Interviewer: The target is a bacterial aminopeptidase 2: MTDPRVTKWAQVLVDYSLAVQPEQLVVINGTPLAAPLIRAVYRLVLERGAHPVVQVTLPGLAEEFYKTANERQLTFITPDERIGPEQADALLRILSESNTRALTGIDPARQQLAQRARTELRQTYLERAAEGKLNWCVTLYPTEAYAQDAEMSLAEYEEFVLRACLLDREDPVAAWQEQAREQARLIAWLADKREVHVRAPDTDLRLSIAGRRFVSADGRRNFPDGEIFTGPIEDSVEGTIRFSYPSMVQGRRVEDIRLWFEGGRVVKATAARNEEFLHAMLETDEGARYVGEFAFGLNRAITRFTGNILFDEKIGGTLHLAIGAGYPETGSRNRSAVHWDMICDLRHQSEVWIDGQLFMKDGEILI

The starting design is a 74-residue minibinder: KLSYYLQVIADIYGVVDDPELRELVFEMVVDGEITDEKIEELLELMREEGYSEEDVEFVEKLLRRFMRWRERLR

Co-folded model of the target and the binder:
């Protein structure tokens, strides 16, 4: 892709998301399919006086690794795998797969063995991030595989991604700073609120957020982004909700999910597709029947469902719930091995009332 | 936003499926004070429940590292 918005994309990632400073070590991870963005980021990192490192994975290597390696090789951590988590000041992961189903033939036990062996590296990464020593960001470069999954042509998908990233704006960095300021304003308004009431087609749901904190997802860690999320008081969720968008989890597509809540607990659940899987997930543990996350999608440039969570949870004028585990940073106490997001479209015939004040109508925020 | 606490829980729950042991892990990581004594209690219970030494060692390394990290934040 030779679009001039790729240079703007790199500017937002380097200056806003990662906030690259002189002399920093900046790791740039991707595939050859993302070469235009990799090159643009590399150039800007140098211009900012920092030290870029490019790590490119060739298509087919992951499949070959899992099929050919013995157990010692599966659990061996290479020096180049260590550089990002252990040494980087900034880490950019550019998702750019040529085949989103390349690993479907791999023995899950072999994948799990390799993933378990990398737990310490993942801990290093998360610890350094939490300590402010590592700024990370994940973005997605459009490929034929992603476009096919989104049921778009590549040209349509490229335009969708660039618009979702606000890259059609004159100053995309300023646009993301404004998004961040608006999300912070909403969080400040929500900070002392207690009761939420959602009304939409096949939906009448009440919950409490009293004493809980909203967290802003403003494009610094996922790019694009645009959501604020919290965890409700676990036993406060009452009523019913319909999730009109498909939910993709563990390789399964679950459609037209409907949940009924009493005292915070899912007491009834239906789906038009894969309902048996929905019930199996709810039976994982007791926490799986409670809500761990309640969130608003706030990216107005994302207007259609794609089947990719990086975009779908951010659709402006939606909400999503996650059954199962909540984020302790929000004050959520819900415990589960499950964390499963489900999206409710609120852009039509919908109202959200908070402490008796109309907060959102038909996807438009009114405060 | 990525939660280190939730990732620790997810990694251990990938090994530990006993509900009572899972509760102890959650209490140490999120709700309560994580200590050497509580970690040893969990590991002993894991052995009594028949978990492999590989699984016990995995959980031990992960929890002791998380404990040290929590101590550094003070």
């Amino acid at each position: 892709m030779t679009d001039p918005r790729v240079t703007k994309w790199a500017q937002v990632l380097v200056d806003y998301s990662l906030a690259v400073q002189p002399e920093q070590l900046v790791v740039i991870n991707g595939t050859p399919l993302a070469a235009p963005l990799i090159r643009a980021v590399y150039r800007l990192v140098l211009e900012r006086g920092a030290h870029p490192v490019v790590q490119v994975t060739l298509p087919g290597l992951a499949e070959e690794f899992y099929k050919t390696a013995n157990e010692r090789q599966l659990t061996f951590i290479t020096p180049d795998e260590r550089i990002g988590p252990e040494q980087a000041d900034a880490l950019l992961r550019i998702l750019s797969e040529s085949n989103t189903r390349a690993l479907t033939g791999i023995d899950p036990a072999r994948q799990q063995l390799a993933q378990r062996a990398r737990t310490e590296l993942r801990q290093t990464y998360l610890e350094r991030a939490a300590e402010g020593k590592l700024n990370w960001c994940v973005t997605l470069y459009p490929t034929e595989a992603y476009a096919q999954d989104a049921e778009m042509s590549l040209a349509e998908y490229e335009e969708f991604v660039l618009r979702a990233c606000l890259l059609d704006r004159e100053d995309p960095v300023a646009a993301w700073q404004e998004q961040a300021r608006e999300q912070a304003r909403l969080i400040a308004w929500l900070a002392d609120k207690r009761e939420v009431h959602v009304r939409a087609p096949d939906t009448d749901l009440r919950l409490s957020i009293a004493g809980r904190r909203f967290v802003s997802a403003d494009g610094r860690r996922n790019f694009p982004d645009g959501e604020i999320f919290t965890g409700p008081i676990e036993d406060s969720v009452e009523g019913t909700i319909r999730f009109s968008y498909p939910s993709m989890v563990q390789g399964r597509r679950v459609e037209d999910i409907r949940l009924w809540f009493e005292g915070g607990r899912v007491v009834k659940a239906t789906a038009a597709r894969n309902e048996e899987f929905l019930h199996a997930m709810l039976e994982t543990d007791e926490g799986a029947r409670y809500v761990g996350e309640f969130a608003f999608g706030l990216n107005r440039a994302i207007t259609r469902f794609t089947g990719n969570i990086l975009f779908d949870e951010k659709i402006g004028g939606t909400l999503h719930l996650a059954i199962g585990a909540g984020y302790p940073e929000t004050g959520s106490r819900n415990r589960s091995a499950v964390h499963w997001d489900m999206i409710c479209d609120l852009r039509h015939q919908s109202e959200v009332w908070i402490d008796g004040q109309l907060f959102m109508k038909d996807g438009e925020i009114l405060i | 936003k990525l939660s280190y606490y939730l990732q620790v829980i997810a990694d251990i729950y990938g090994v530990v499926d006993d509900p009572e042991l899972r509760e102890l892990v959650f209490e140490m990581v999120v709700d309560g004070e994580i200590t050497d004594e509580k970690i040893e209690e969990l590991l002993e219970l894991m052995r009594e429940e028949g978990y492999s030494e590989e699984d016990v060692e995995f959980v031990e390394k992960l929890l002791r590292r998380f404990m040290r990290w929590r101590e550094r934040l003070r």

Where does it sit?

Designer: It spans a target helix, from R116 to E131, and a loop running through Y327, P328, R335 and A337. Its N-terminus reaches toward F229. Residues we mention above 100 are the target's, and the rest are the binder's. All structures and binding changes are computed predictions, not measurements.

Interviewer: The first round makes Q7E, D11E and Y13F. What happens?

Designer: Q7 lies against R122 and L126, D11 touches T119 and forms a salt bridge with R122, and Y13 rests on A337. The modelled interaction gets much stronger, making this the incumbent, the design that further edits build on. E11 keeps the bridge and adds a hydrogen bond to T119, E7 retains L126, and F13 stays on A337. Glutamate's longer reach at 11 may help, but no replacement is isolated.

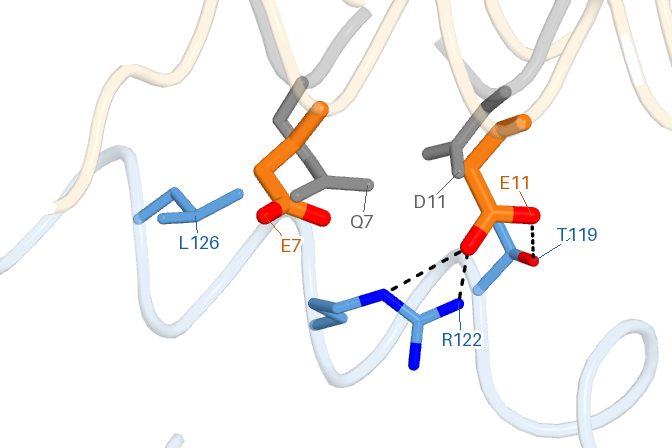
D11E and Q7E near target T119, R122 and L126, with old side chains gray, new ones orange and target residues blue. The close-ups each come from a single predicted structure, whose polar contacts are dashed; the description keeps to bonds found in a majority of the models.

Interviewer: What about K1Y, G14L and R22V?

Designer: K1 forms salt bridges with E227, E293 and E313, G14's backbone hydrogen-bonds to Q112, and R22 grazes A337. The combination is predicted to impair binding severely. The binder cannot be placed reliably, so its new contacts are unknown. Removing a positive charge from that acidic cluster is one plausible cause.

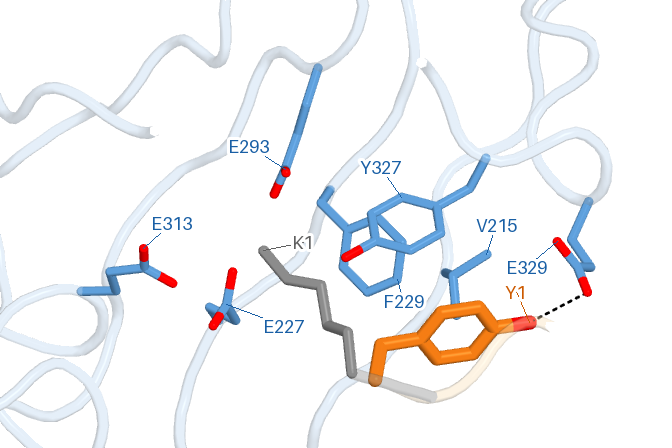
K1Y among target E227, F229, E293, E313 and Y327.

Interviewer: And F13M, E27R and F66H?

Designer: F13 sits on A337, while E27 only brushes R335 and F66 skims Q123. This ranks far worse. M13 still meets A337, R27 remains marginal, and H66 has no stable partner. Elsewhere, Y4 loses its hydrogen bonds to Q123 and E127. That may matter, but the contacts don't reveal which replacement is responsible.

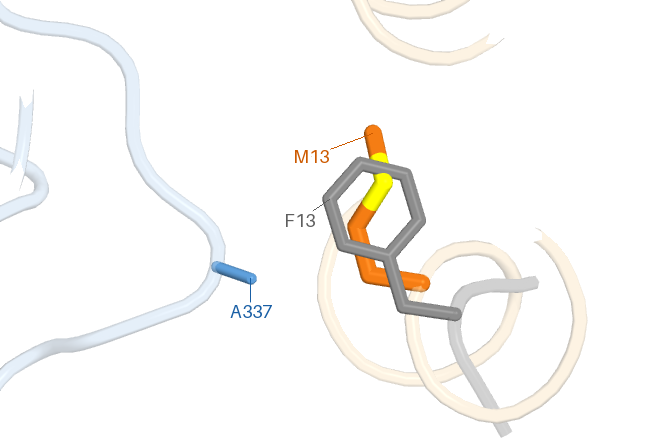
F13M beside target A337.

Interviewer: How does W69N fare alone?

Designer: W69, on the binder's fourth helix, lies across E127 and A130. The replacement is predicted to weaken binding. Asparagine hydrogen-bonds to E127 but gives up A130, and Y4's hydrogen bonds disappear again. A small polar group seems a poor substitute for the broad ring.

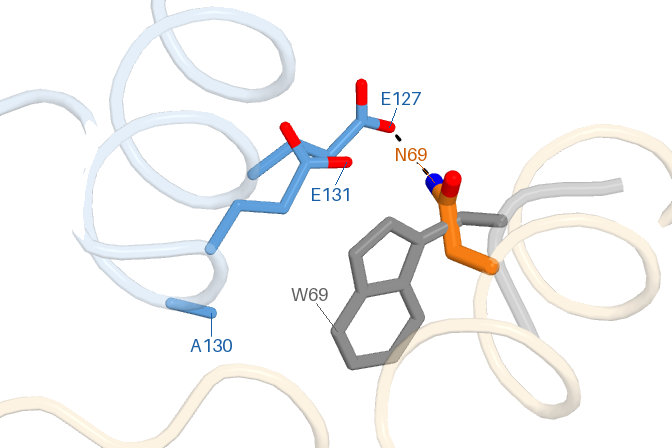
W69N near target E127, A130 and E131.

Interviewer: What does E11K do?

Designer: E11 hydrogen-bonds to T119 and pairs with R122. With lysine, the design underperforms in silico. K11 still touches T119, but both polar interactions are gone. A negative side chain probably suits this position because it faces a positive arginine.

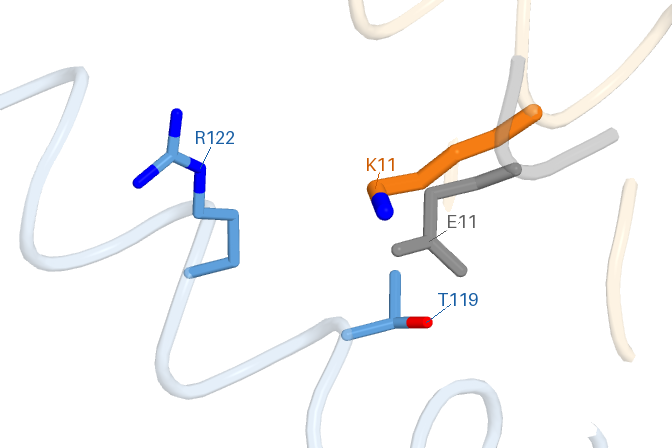
E11K beside target T119 and R122.

Interviewer: And S3K?

Designer: S3, in the binder's N-terminal loop, rests against Y327. The modelled interaction gets weaker. K3 keeps that contact, but K1 loses a hydrogen bond to H320. The longer, charged side chain may disturb how the terminus settles.

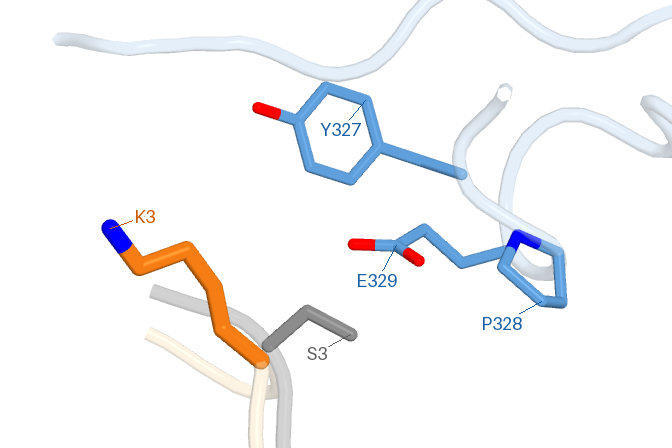
S3K near target Y327, P328 and E329.

Interviewer: The next round combines F26A, D31S and F58A. Where are they?

Designer: On the binder's second helix, F26 covers R335 and S336, and D31 pairs with R335. On the fourth, F58 meets R116 and T119. The variant ranks far worse, and no dependable bound arrangement emerges. Trimming these side chains probably removes support from the target's loop and helix at once.

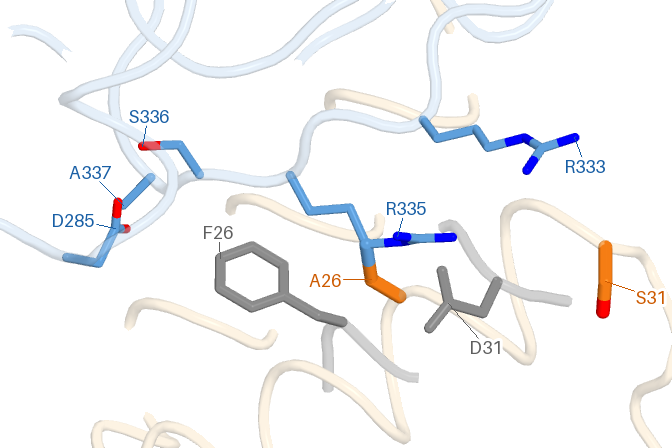
F26A and D31S near target R333, R335, S336 and A337.

Interviewer: What happens with V15R?

Designer: V15 makes only glancing contact with R116. Arginine here is predicted to impair binding. It presses against R116, bringing like charges together, while D55 loses its salt bridge to R116 and F58 its contact there. Repulsion may be displacing the target arginine from its partners.

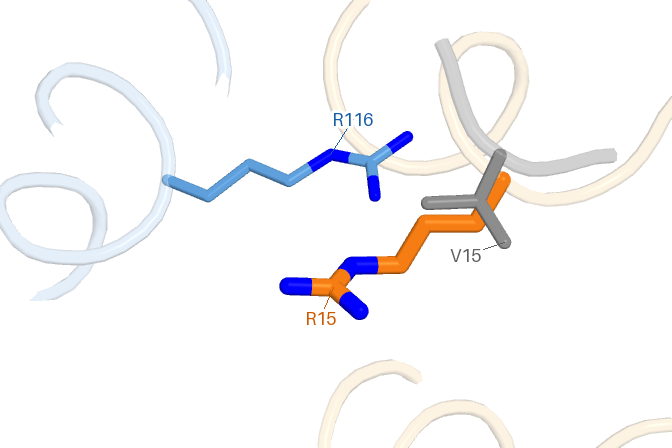
V15R beside target R116.

Interviewer: How about L2Y, D31W and K61E?

Designer: L2 nestles against Y125, L126 and W136, D31 pairs with R335, and K61 hardly reaches E120. The set ranks worse. Y2 loses Y125, E61 finds no lasting partner, and W31 spreads over P328, S332, R333 and R335. That added surface apparently fails to offset the losses, which include the D31 salt bridge and Y4's hydrogen bonds.

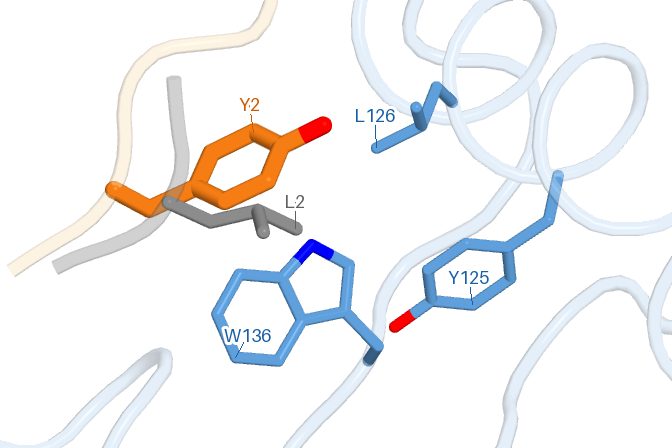
L2Y among target Y125, L126 and W136.

Interviewer: And L6Y, F26L and R65Y?

Designer: L6 leans on Y327, and F26 on R335 and S336. R65 hydrogen-bonds to T124 and the E120 backbone, touches Q123 and pairs with E127. Predicted binding weakens sharply, leaving no trustworthy placement. Tyrosine cannot reproduce arginine's charged network, which may contribute, though either other replacement could too.

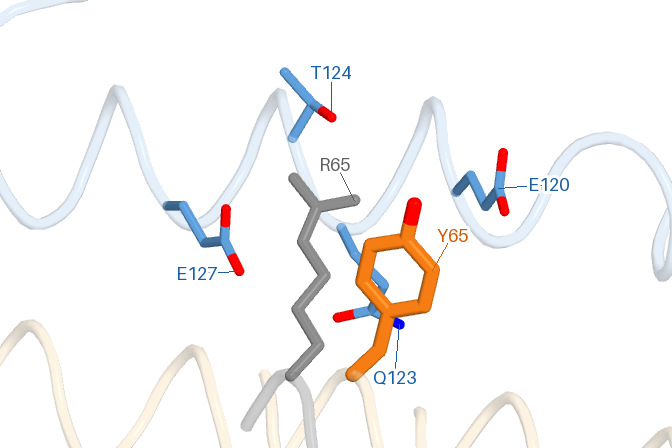
R65Y alongside target E120, Q123, T124 and E127.

Interviewer: What comes of S3L, F58I and R72M?

Designer: S3 touches Y327, F58 lies on R116 and T119, and R72 forms salt bridges with E127 and E131. This design greatly underperforms in silico, and its position on the target is uncertain. Neutral methionine cannot make those bridges, and the altered shapes at 3 and 58 may also fit poorly.

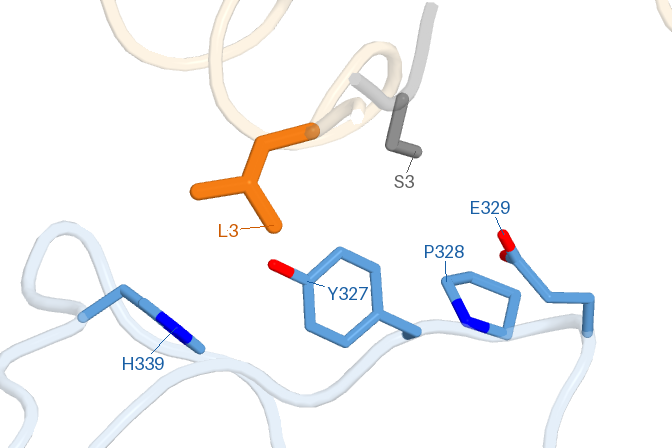
S3L near target Y327, P328, E329 and H339.

Interviewer: What about A10L?

Designer: A10, on the binder's first helix, has no consistent contact with the target. Leucine is predicted to improve binding and joins the incumbent. It reaches A337, while F13 gains R335 and S336 and L6 gains G326. E11 loses T119 and G14 its bond to Q112, so filling space beside the target loop seems to outweigh those losses.

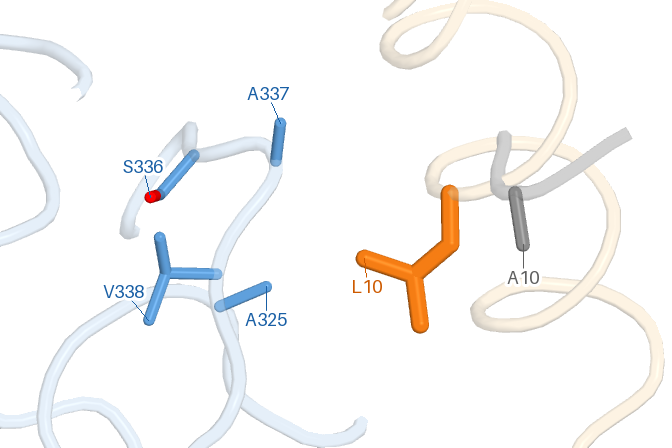
A10L near target A325, S336, A337 and V338.

Interviewer: How do L2E, F26Y and E54D compare with that?

Designer: In this incumbent, L2 touches L126 and W136, F26 lies on R333 and R335, and E54 grazes R116. The modelled interaction gets weaker. Y26 adds a hydrogen bond to the S332 backbone and D54's backbone bonds to R116, but E2 loses L126 and E23 leaves R335. The lost packing may cost more than the new bonds supply.

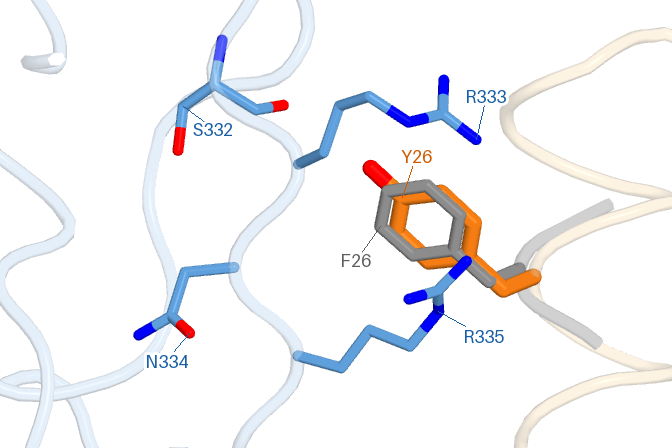
F26Y beside target S332, R333, N334 and R335.

Interviewer: And L2E and E54D with F58Y?

Designer: L2 and E54 start as before, and F58 rests on R116 and T119. This set is predicted to strengthen binding, so all three carry forward. Y58 keeps its packing and hydrogen-bonds to T119. E2 holds L126 and W136 and bonds to Y125, while D54 has no persistent contact. Comparison with the previous round suggests that the extra hydroxyl is better placed at 58 than at 26, but doesn't show whether E2 or D54 helps.

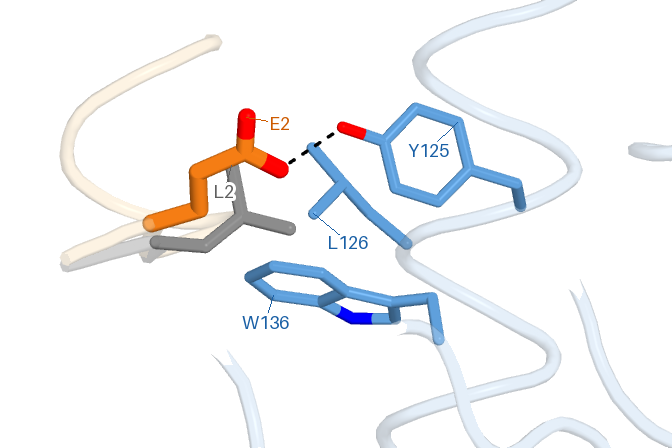
L2E among target Y125, L126 and W136.

Interviewer: What does F13W do?

Designer: F13 lies along R335, S336 and A337. Tryptophan ranks far worse. It touches the same residues, and E23 even gains a salt bridge with R335, so the contacts don't explain the drop. The larger ring may fit less comfortably.

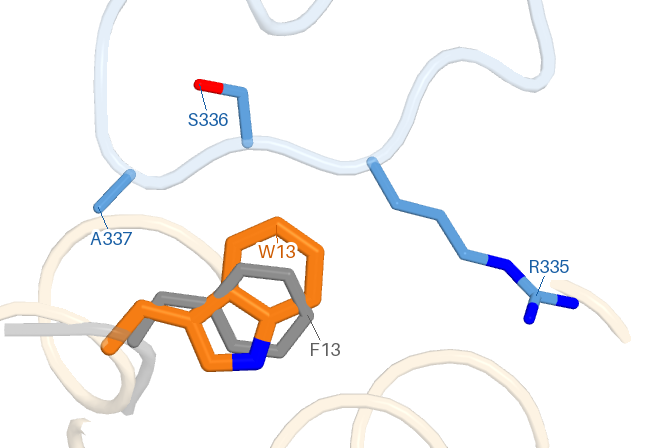
F13W against target R335, S336 and A337.

Interviewer: And K1Y, E7G and L10V?

Designer: K1 pairs with E227, E293 and E313, E7 pairs with R122 and touches L126, and L10 meets A337. The modelled interaction gets much weaker. Y1 lies against V215, F229 and Y327 without the salt bridges, G7 scarcely reaches the target, and V10 loses steady contact. Each loss could contribute, and glycine may also loosen the binder's helix.

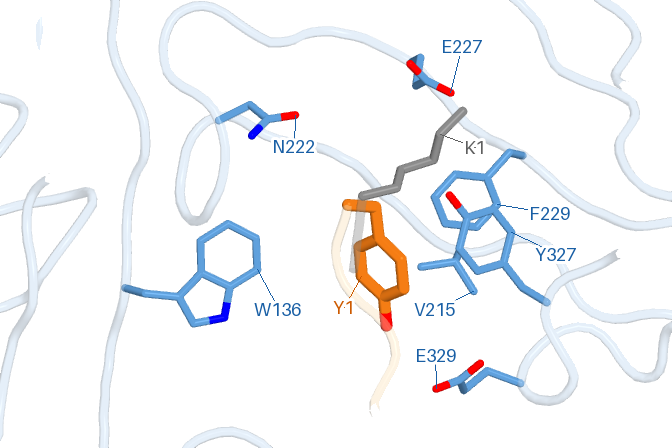
K1Y among target V215, N222, E227, F229 and Y327.

Interviewer: Which design ranks best overall?

Designer: The one carrying L2E, Q7E, A10L, D11E, Y13F, E54D and F58Y, which far outperforms the start in silico and has a confidently predicted interface: KESYYLEVILEIFGVVDDPELRELVFEMVVDGEITDEKIEELLELMREEGYSEDDVEYVEKLLRRFMRWRERLR

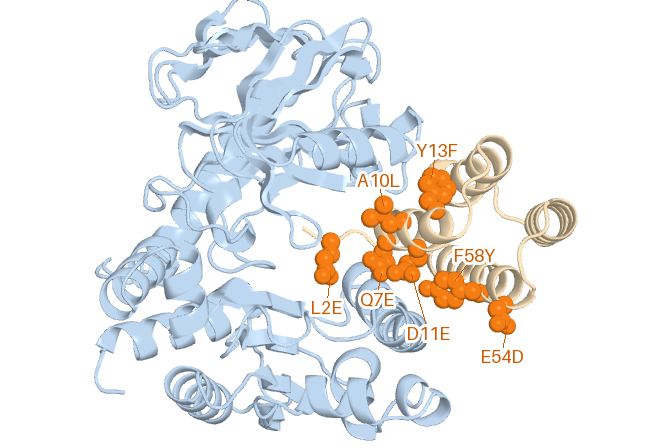
The final complex, with the target pale blue, the binder pale orange and side chains that differ from the start as orange spheres.

Interviewer: So what does this target want from a binder?

Designer: The predictions favor matched charges along the target helix: acidic residues at binder positions 7 and 11 facing R122, an acid at 55 facing R116, and arginines at 65 and 72 toward the acidic stretch around E127. Aromatic residues at 4, 58 and 69 add both packing and hydrogen bonds. At the N-terminus, the favored designs keep lysine at 1 for the glutamate cluster and a small serine at 3.

Against the target loop, they favor fitted hydrophobic side chains, with leucine at 6 and 10 and phenylalanine at 13 and 26. Single replacements support the choices at 3, 10, 11, 13 and 69, while the others rest on grouped edits or modelled contacts alone.

The predictions disfavor positive charge at 3, 11 or 15, tryptophan at 13, a small polar residue at 69, and combinations that remove K1's charge or the rings at 26 and 58.